Biochemist: The target is an SCP2 domain-containing protein from Candidatus Lokiarchaeota archaeon.

Target sequence: MVDMKLASEVKGLRDKGFGDDPKLVLKIFELMKQASAEIDDLQEELEDIDEFVGQMVVEDKDFKWWVKIGDGTFDYGEGESSDPSFTMSGNWETMGGLMSGEMIN

Starting antibody Fv, numbered sequentially along each chain: VH: EVQLQQSGPELVKPGASVKVSCKASGYTSTFYVMYWVKQNHGESLEWIAYIIHGFGLPFYNQKFQGKATVTLDKSSSTAFMHLNSLTSEDSAVYYCARKHRGLFFWGQGTLVTVSA VL: QAVVTQESALTTSPGETVTLTCRSSTGAVTEKHKANWVQEKPDHLFSGLIGVTSNRVPGVPARFSGSLTGDKAVLTITGAQTEDEAIYFCALSYSIDRVFGGGTKLTVL

Modelled complex:
């Protein structure tokens, strides 16, 4: 079930950015997880993606999160994954920019 | 049936940046996956990145991290790839390709030439 | 890191059956690799042929087929035509990565 209060909050975060709090990125991933369980078009696209686990590292904020995408699923968590397929690292300016760059209809 | 129209050829100098566009037509979808591919001098193909629209998440081939940035303008159904700090090694034909049910539908390619 | 290997060149004649192969340095090619075949014609014209090992892209002639044979992905052209003269790339999926082979130049004489 997609939380509409979360959806509104995520829209605000994408419009205004995340400031100095990288943990706010997790709200985007929570919304995506909820959407992946409910939206048929998204499930179809996720089935087309080979499953992988991405480790994300924000070097200047001591913040990490992981994402698991594919085989019709989407999952995420804070911290380290035990067996990531790849690691993407960068400073917060770069990593935060990646999370806020797209329009969502 | 999805059709992809890419921007025209670019002739640029070393150190410059370029923005390649890829406009999708034929379908509107809330979520889709777009790939970007480099063809070096007609010999080899390398994937550059893909982006899962709707999630706002690009994923990059490690070789192209820092070189390429992919974005989308959903209002115009146009995907973009920005290449920065160009060198002669970046001279290539660049393609966008939409994935649908495991099948790829290719754009016509954009020739980028980096010449001193 | 994985390397995908194809024949560099093959020659056939109109009406003949020709088989192009695609090998992985990591071992046998399986359905998990979701083999993809792409045709390049002159002036960098790319057209998808086959995805997910064997699924033909709509509009691709039935003479093109994909399969797994032995440890390899295979593209078969049954009854080659002169217009099939092209470069054929395979690509294999390894989690987030998609790795292309070097391409096979098919000549139809």
């Amino acid at each position: 079930m997609v939380d509409m209060k979360l959806a509104s909050e995520v829209k605000g975060l994408r419009d205004k950015g995340f400031g100095d709090d990288p943990k706010l990125v997790l709200k985007i991933f929570e919304l995506m997880k909820q959407a992946s369980a409910e939206i048929d078009d998204l499930q179809e696209e996720l089935e087309d993606i080979d499953e992988f686990v991405g480790q994300m590292v924000v070097e200047d904020k001591d913040f990490k999160w992981w994402v698991k995408i594919g085989d019709g699923t989407f999952d995420y968590g804070e911290g380290e994954s035990s067996d990531p397929s790849f690691t993407m690292s960068g400073n917060w300016e770069t990593m935060g920019g990646l999370m806020s760059g797209e329009m969502i209809n | 049936e999805v059709q992809l129209q890419q921007s025209g050829p670019e002739l640029v100098k070393p150190g410059a940046s370029v923005k390649v566009s890829c406009k999708a037509s034929g379908y509107t979808s809330t979520f889709y996956v777009m790939y970007w591919v480099k063809q070096n001098h007609g010999e080899s193909l390398e994937w550059i990145a893909y982006i899962i629209h709707g999630f706002g998440l690009p994923f990059y081939n490690q070789k192209f991290q820092g070189k390429a940035t992919v974005t989308l303008d959903k209002s115009s159904s146009t995907a973009f790839m920005h290449l920065n700090s160009l060198t002669s090694e970046d001279s290539a034909v660049y393609y966008c390709a939409r994935k649908h049910r495991g099948l790829f539908f290719w754009g016509q390619g954009t020739l980028v030439t980096v010449s001193a | 890191q994985a390397v995908v290997t194809q024949e560099s060149a093959l020659t056939t004649s109109p009406g003949e059956t020709v088989t192009l192969t695609c090998r992985s340095s990591t071992g046998a090619v399986t359905e998990k690799h979701k083999a993809n075949w792409v045709q390049e014609k002159p002036d960098h014209l790319f057209s998808g042929l086959i995805g997910v090992t064997s699924n033909r892209v709509p509009g691709v002639p039935a003479r093109f087929s994909g399969s797994l044979t032995g440890d390899k992905a295979v593209l078969t052209i049954t009854g080659a035509q002169t217009e099939d003269e092209a470069i054929y790339f395979c690509a294999l999926s390894y989690s987030i990565d998609r790795v292309f082979g070097g391409g096979t130049k098919l000549t139809v004489l």

Structural biologist: None of these binders has been made or tested, so every structure and binding effect is a prediction.

Biochemist: What does VH F55Y + H100W do?

Structural biologist: Phe55, in CDR-H2, packs against target Met32 and Leu42, while His100, in CDR-H3, grazes target Asp48. The pair is predicted to strengthen binding and becomes the parent. Tyr55 keeps those contacts, adds target Leu46, Phe74 and Ile104, and hydrogen-bonds to the Met32 backbone. Trp100 only brushes target Glu44 and Asp48. Tyrosine looks the likelier contributor, but neither edit is isolated.

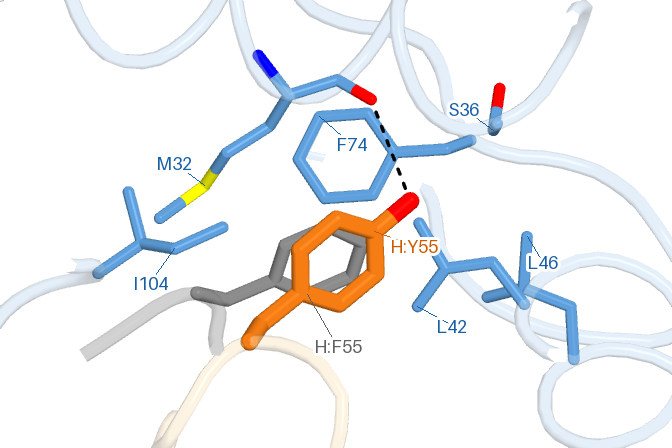
VH F55Y near target Met32, Leu42, Leu46 and Phe74, with the old side chain gray, the new one orange and target residues blue. Dashes in these pictures mark polar contacts in a single prediction; the text goes by what most predictions agree on, which may be fewer bonds.

Biochemist: And VH G56D?

Structural biologist: Gly56, in CDR-H2, lies just within reach of target Glu102. The variant is much less likely to bind, by the model, which cannot place it reliably. Charge repulsion or lost loop flexibility could matter here, though no contacts show it.

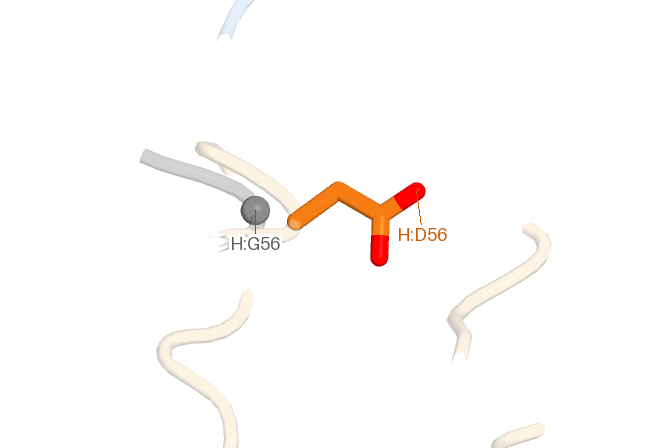
VH G56D laid onto the parent's pose, with no target residue close enough to draw.

Biochemist: How about VH G54S, in the same loop?

Structural biologist: The Gly54 backbone hydrogen-bonds to Glu45, on a target helix. Serine gives a better predicted binder and is carried forward. It keeps that bond, adds another to Glu45 and packs against target Ile104. A small hydroxyl side chain probably suits the carboxylate without crowding it.

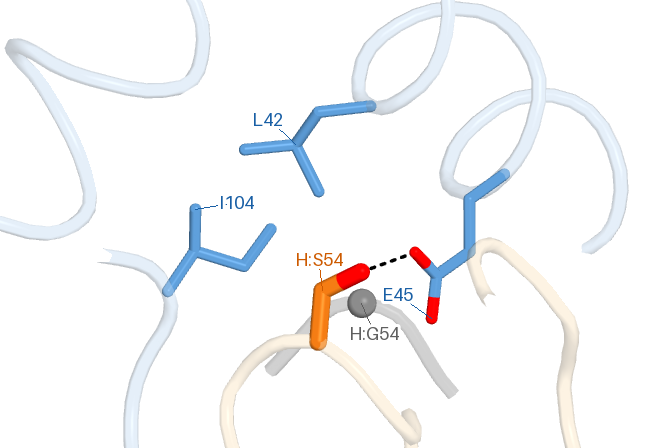
VH G54S beside target Leu42, Glu45 and Ile104.

Biochemist: What about VH G56D + VL S95G?

Structural biologist: VH Gly56 skims target Glu102, and VL Ser95, in CDR-L3, hydrogen-bonds to target Ser85 and the Glu51 backbone. Together the edits are predicted to weaken binding sharply. Asp56 finds no lasting partner, Gly95 loses both bonds, and VH Ile52 and Leu57 lose target Ile69 and Met32, respectively. This variant alone cannot apportion the blame.

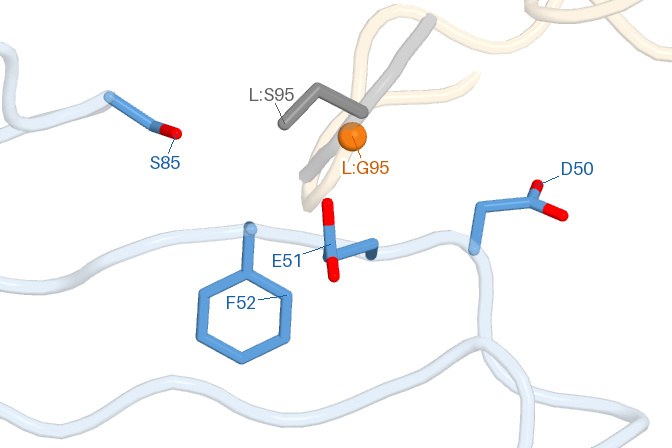
VL S95G near target Asp50, Glu51, Phe52 and Ser85.

Biochemist: How does VH S54A + R101I fare?

Structural biologist: Ser54 holds target Glu45, while Arg101, in CDR-H3, forms a salt bridge with target Glu44 and a backbone hydrogen bond to Asp48. This is a far poorer predicted binder. Ala54 merely packs on target Leu42, and Ile101 hardly reaches Asp48. Removing two polar partners from an acidic surface is the likely cost, with each edit's share unknown.

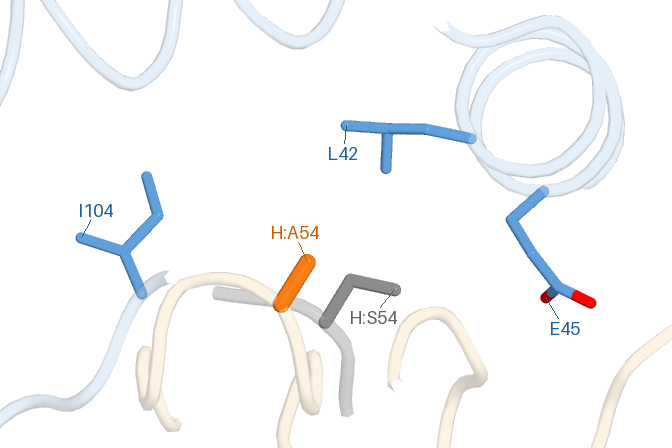
VH S54A near target Leu42, Glu45 and Ile104.

Biochemist: What does VH G56D do alone on the current parent?

Structural biologist: Gly56 still has only its faint contact with target Glu102. The edit is predicted to weaken binding. Asp56 makes no consistent contact and no other contacts change, so the interface does not explain the loss.

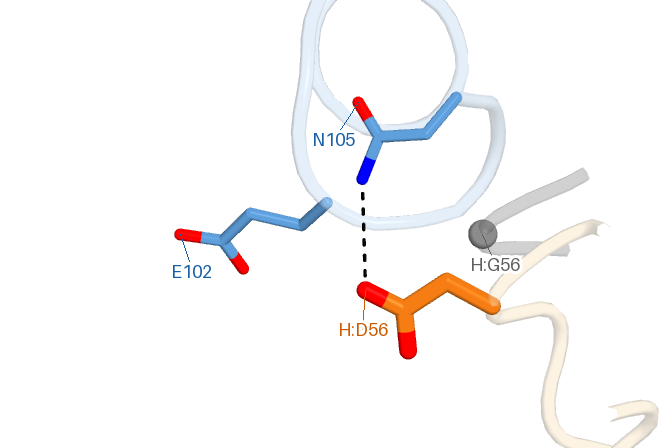
VH G56D with target Glu102 and Asn105.

Biochemist: And VH I52R + F59I?

Structural biologist: Both are in CDR-H2. Ile52 packs against target Glu45, Ile49 and Ile69, and Phe59 against target Phe52, Ile69 and Phe86. By the model, this variant is far less likely to bind, and no trustworthy pose emerges. The patch is mostly hydrophobic, so burying a charge, losing an aromatic ring or both may be responsible.

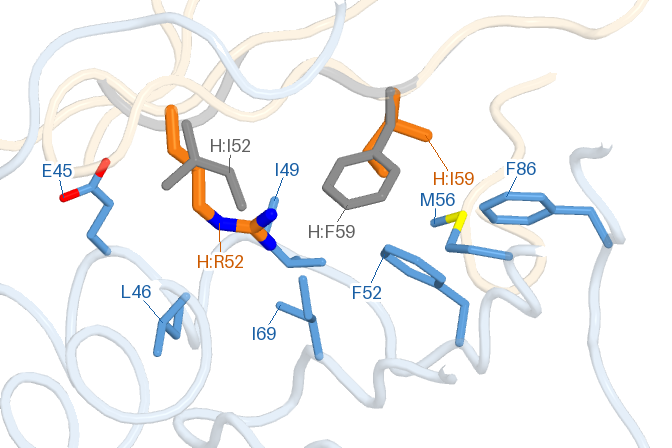
VH I52R + F59I laid onto the parent's pose, near target Glu45, Ile49, Phe52, Ile69 and Phe86.

Biochemist: What happens with VH V33I?

Structural biologist: Val33, in CDR-H1, rests on target Ile49. Predicted binding is about the same, so the parent stays. Ile33 keeps that contact, though VH Tyr50 loses Ile49 and VL Lys34 loses its bond to the target Glu47 backbone. Either branched hydrophobic side chain seems to serve.

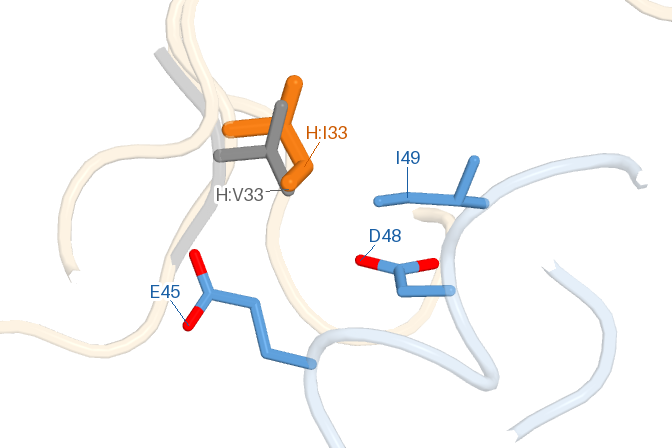
VH V33I near target Glu45, Asp48 and Ile49.

Biochemist: What about VL S95G by itself?

Structural biologist: Ser95 has its hydrogen bonds to target Glu51 and Ser85. The edit leaves predicted binding essentially unchanged and is not kept. Gly95 only grazes target Asp50 and Glu51, so those bonds appear dispensable, perhaps because water can replace them. That points to G56D, or the combination, for the earlier pair's loss.

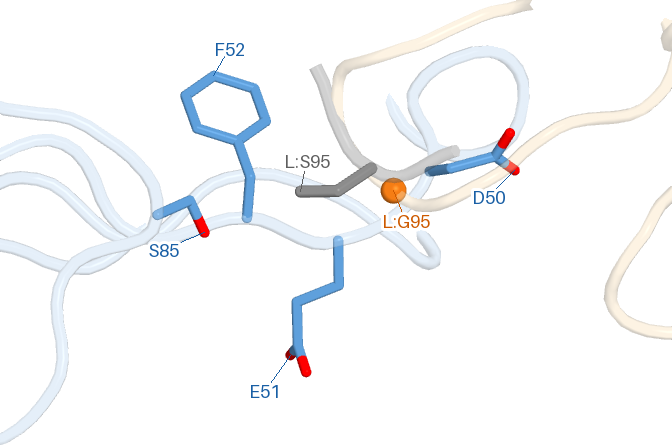
VL S95G alongside target Asp50, Glu51, Phe52 and Ser85.

Biochemist: How does VH H53Y + S54E turn out?

Structural biologist: Both CDR-H2 residues hydrogen-bond to target Glu45, His53 through its backbone and Ser54 through backbone and side chain. Binding is predicted to weaken greatly, and the placement is uncertain. Glu54 would bring bulk and negative charge next to Glu45, a plausible cause, although Tyr53 may contribute.

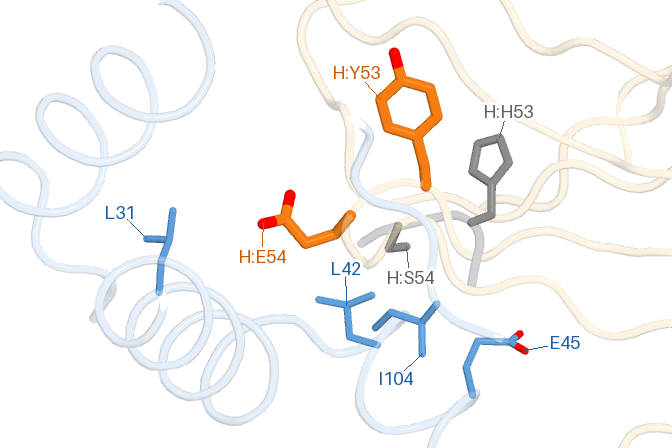
VH H53Y + S54E near target Leu31, Leu42, Glu45 and Ile104.

Biochemist: And VH S54Q?

Structural biologist: It replaces the serine that bonds to target Glu45 and touches Ile104. The result is a much poorer predicted binder. Gln54 packs on target Leu42 instead, and VH Ile52 and His53 also lose their hold on Glu45. Polarity alone seems insufficient, as the longer side chain probably displaces the loop.

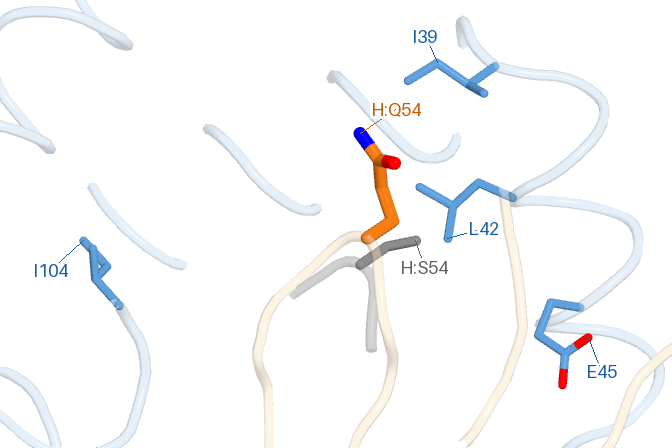
VH S54Q among target Ile39, Leu42, Glu45 and Ile104.

Biochemist: What does VL K34L do?

Structural biologist: Lys34, in CDR-L1, forms a salt bridge with target Asp50 and hydrogen-bonds to the Glu47 backbone. With leucine, the Fv is much less likely to bind, by the model, and has no dependable docking position. Leucine offers neither charge nor a side-chain donor, which this acidic stretch probably needs.

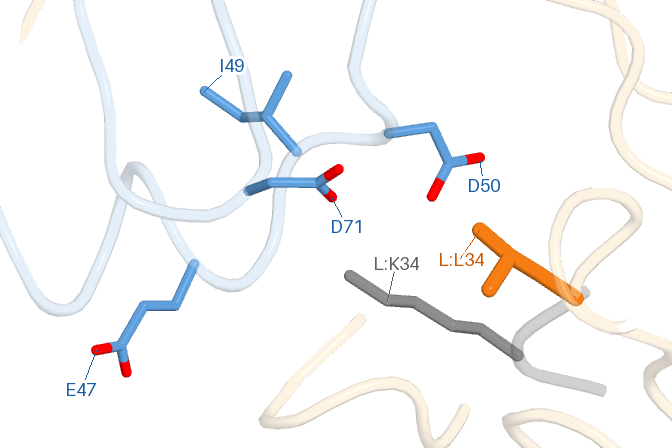
VL K34L near target Glu47, Ile49, Asp50 and Asp71.

Biochemist: What about VH Y55H + VL S93P?

Structural biologist: VH Tyr55 bonds to the target Met32 backbone and packs on Met32, Leu42 and Phe74. VL Ser93, in CDR-L3, hydrogen-bonds to target Asp50. The pair is predicted to weaken binding severely, leaving the pose unresolved. Histidine is shorter and more polar than tyrosine, while proline removes a donor and constrains the loop. Either could be responsible.

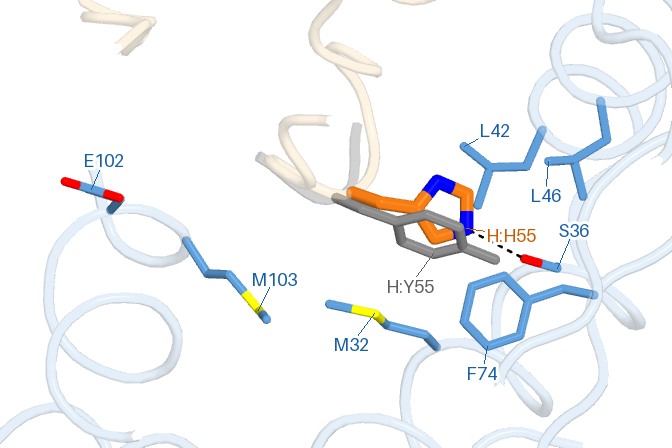
VH Y55H near target Met32, Leu42, Leu46 and Phe74.

Biochemist: How about VH F31Y?

Structural biologist: Phe31, in CDR-H1, lies against target Ile39, Asp41, Leu42 and Glu45. The variant is more likely to bind, by the model, and becomes the parent. Tyr31 touches the same residues, so the contacts do not explain the gain. Its hydroxyl may simply suit this partly polar surface.

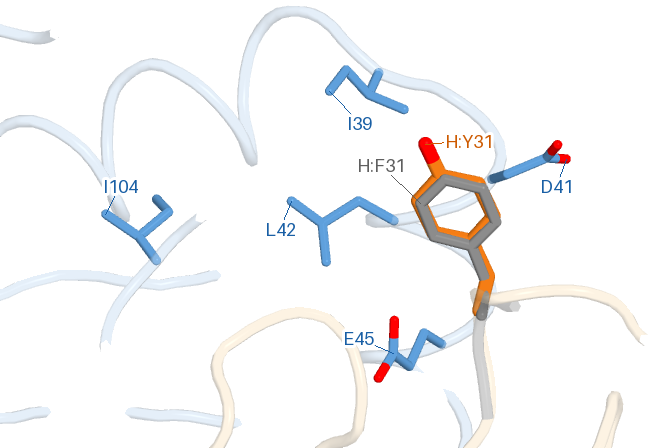
VH F31Y against target Ile39, Asp41, Leu42 and Glu45.

Biochemist: And VH G56D + G102N?

Structural biologist: Gly56 brushes target Glu102 and Met103, while Gly102, in CDR-H3, makes a backbone hydrogen bond to target Asp48. The pair is predicted to strengthen binding, and both edits are kept. Neither new residue holds a steady target contact. Instead, VH Tyr35 gains a hydrogen bond to Asp48, and VH Tyr55 packs on target Leu46. VH Lys99 and Arg101 lose backbone-mediated bonds with Asp48, and VL Lys34 loses its salt bridge to Asp50. The benefit may come from this rearrangement. G56D alone hurts on earlier parents, but G102N is never isolated, so neither can take the credit.

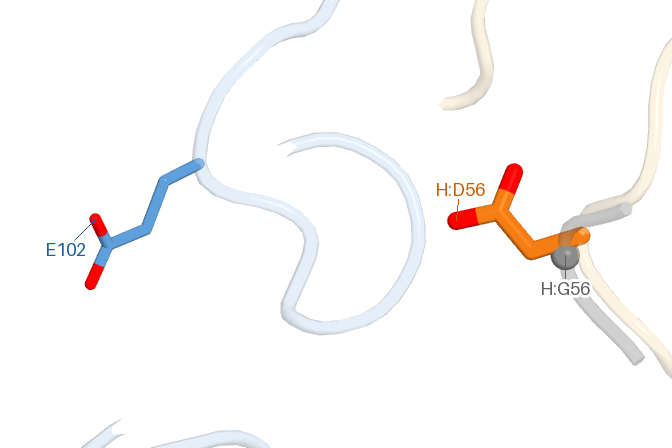
VH G56D near target Glu102.

Biochemist: What does VH Y31D do?

Structural biologist: Tyr31 covers target Ile39, Asp41, Leu42 and Glu45. Aspartate there makes a far poorer predicted binder. Asp31 touches only Asp41, putting like charges together, and VH Tyr35 loses target Asp48, although VH Lys99 gains a salt bridge to Asp50. Repulsion and lost ring packing probably outweigh that gain.

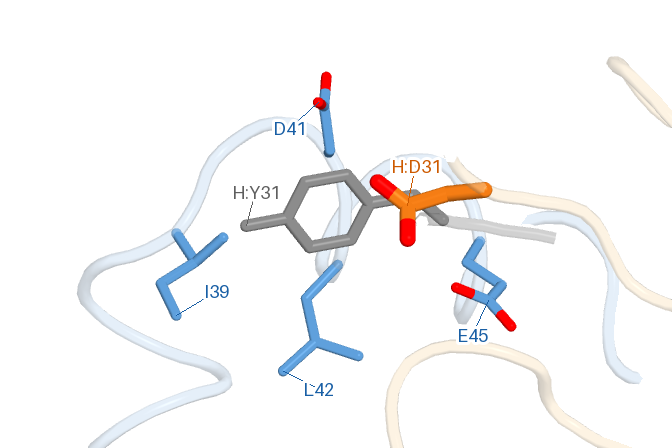
VH Y31D near target Ile39, Asp41, Leu42 and Glu45.

Biochemist: Which design is best overall?

Structural biologist: The one carrying VH F31Y + G54S + F55Y + G56D + H100W + G102N, with VL unchanged. It is a far better predicted binder than the starting Fv, and its interface is modelled with confidence.

Final sequences: VH: EVQLQQSGPELVKPGASVKVSCKASGYTSTYYVMYWVKQNHGESLEWIAYIIHSYDLPFYNQKFQGKATVTLDKSSSTAFMHLNSLTSEDSAVYYCARKWRNLFFWGQGTLVTVSA VL: QAVVTQESALTTSPGETVTLTCRSSTGAVTEKHKANWVQEKPDHLFSGLIGVTSNRVPGVPARFSGSLTGDKAVLTITGAQTEDEAIYFCALSYSIDRVFGGGTKLTVL

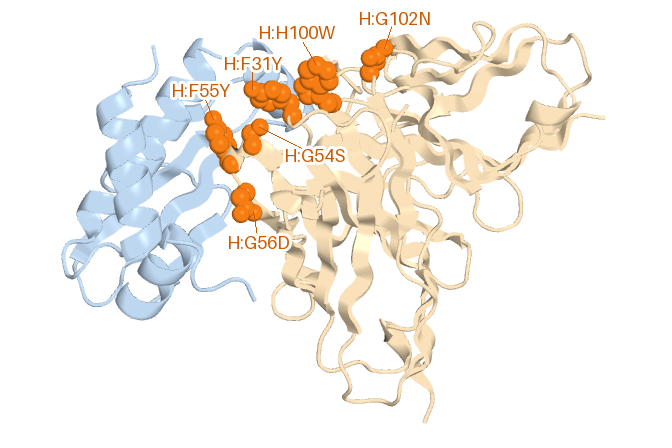
The whole final complex, with the target pale blue, the binder pale orange and side chains that differ from the start as orange spheres.

Biochemist: So what does this target want from a binder?

Structural biologist: The predictions favor aromatic and branched side chains on its hydrophobic patches. VH Tyr31 covers target Ile39 and Leu42, VH Tyr55 meets Met32, Leu46 and Phe74, and VH Phe59 and VL Ile96 share Phe52 and Phe86. VH Ile52 packs on target Leu46, and valine or isoleucine at VH 33 suits Ile49.

Along the acidic stretch, they favor donors and positive charge: a compact VH Ser54 for target Glu45, VH Tyr35 and Lys99 for Asp48, and VL Lys32 and Lys34 around Asp50 and Asp71. VH Trp100 and Arg101 lie against target Glu44, while the hydroxyl at VL 95 appears optional.

They disfavor aspartate at VH 31, a long side chain at VH 54, leucine in place of VL Lys34, and paired edits that strip the hydrophobic core or the polar partners. Aspartate at VH 56 is favored only in the design that also carries VH Tyr31 and Asn102.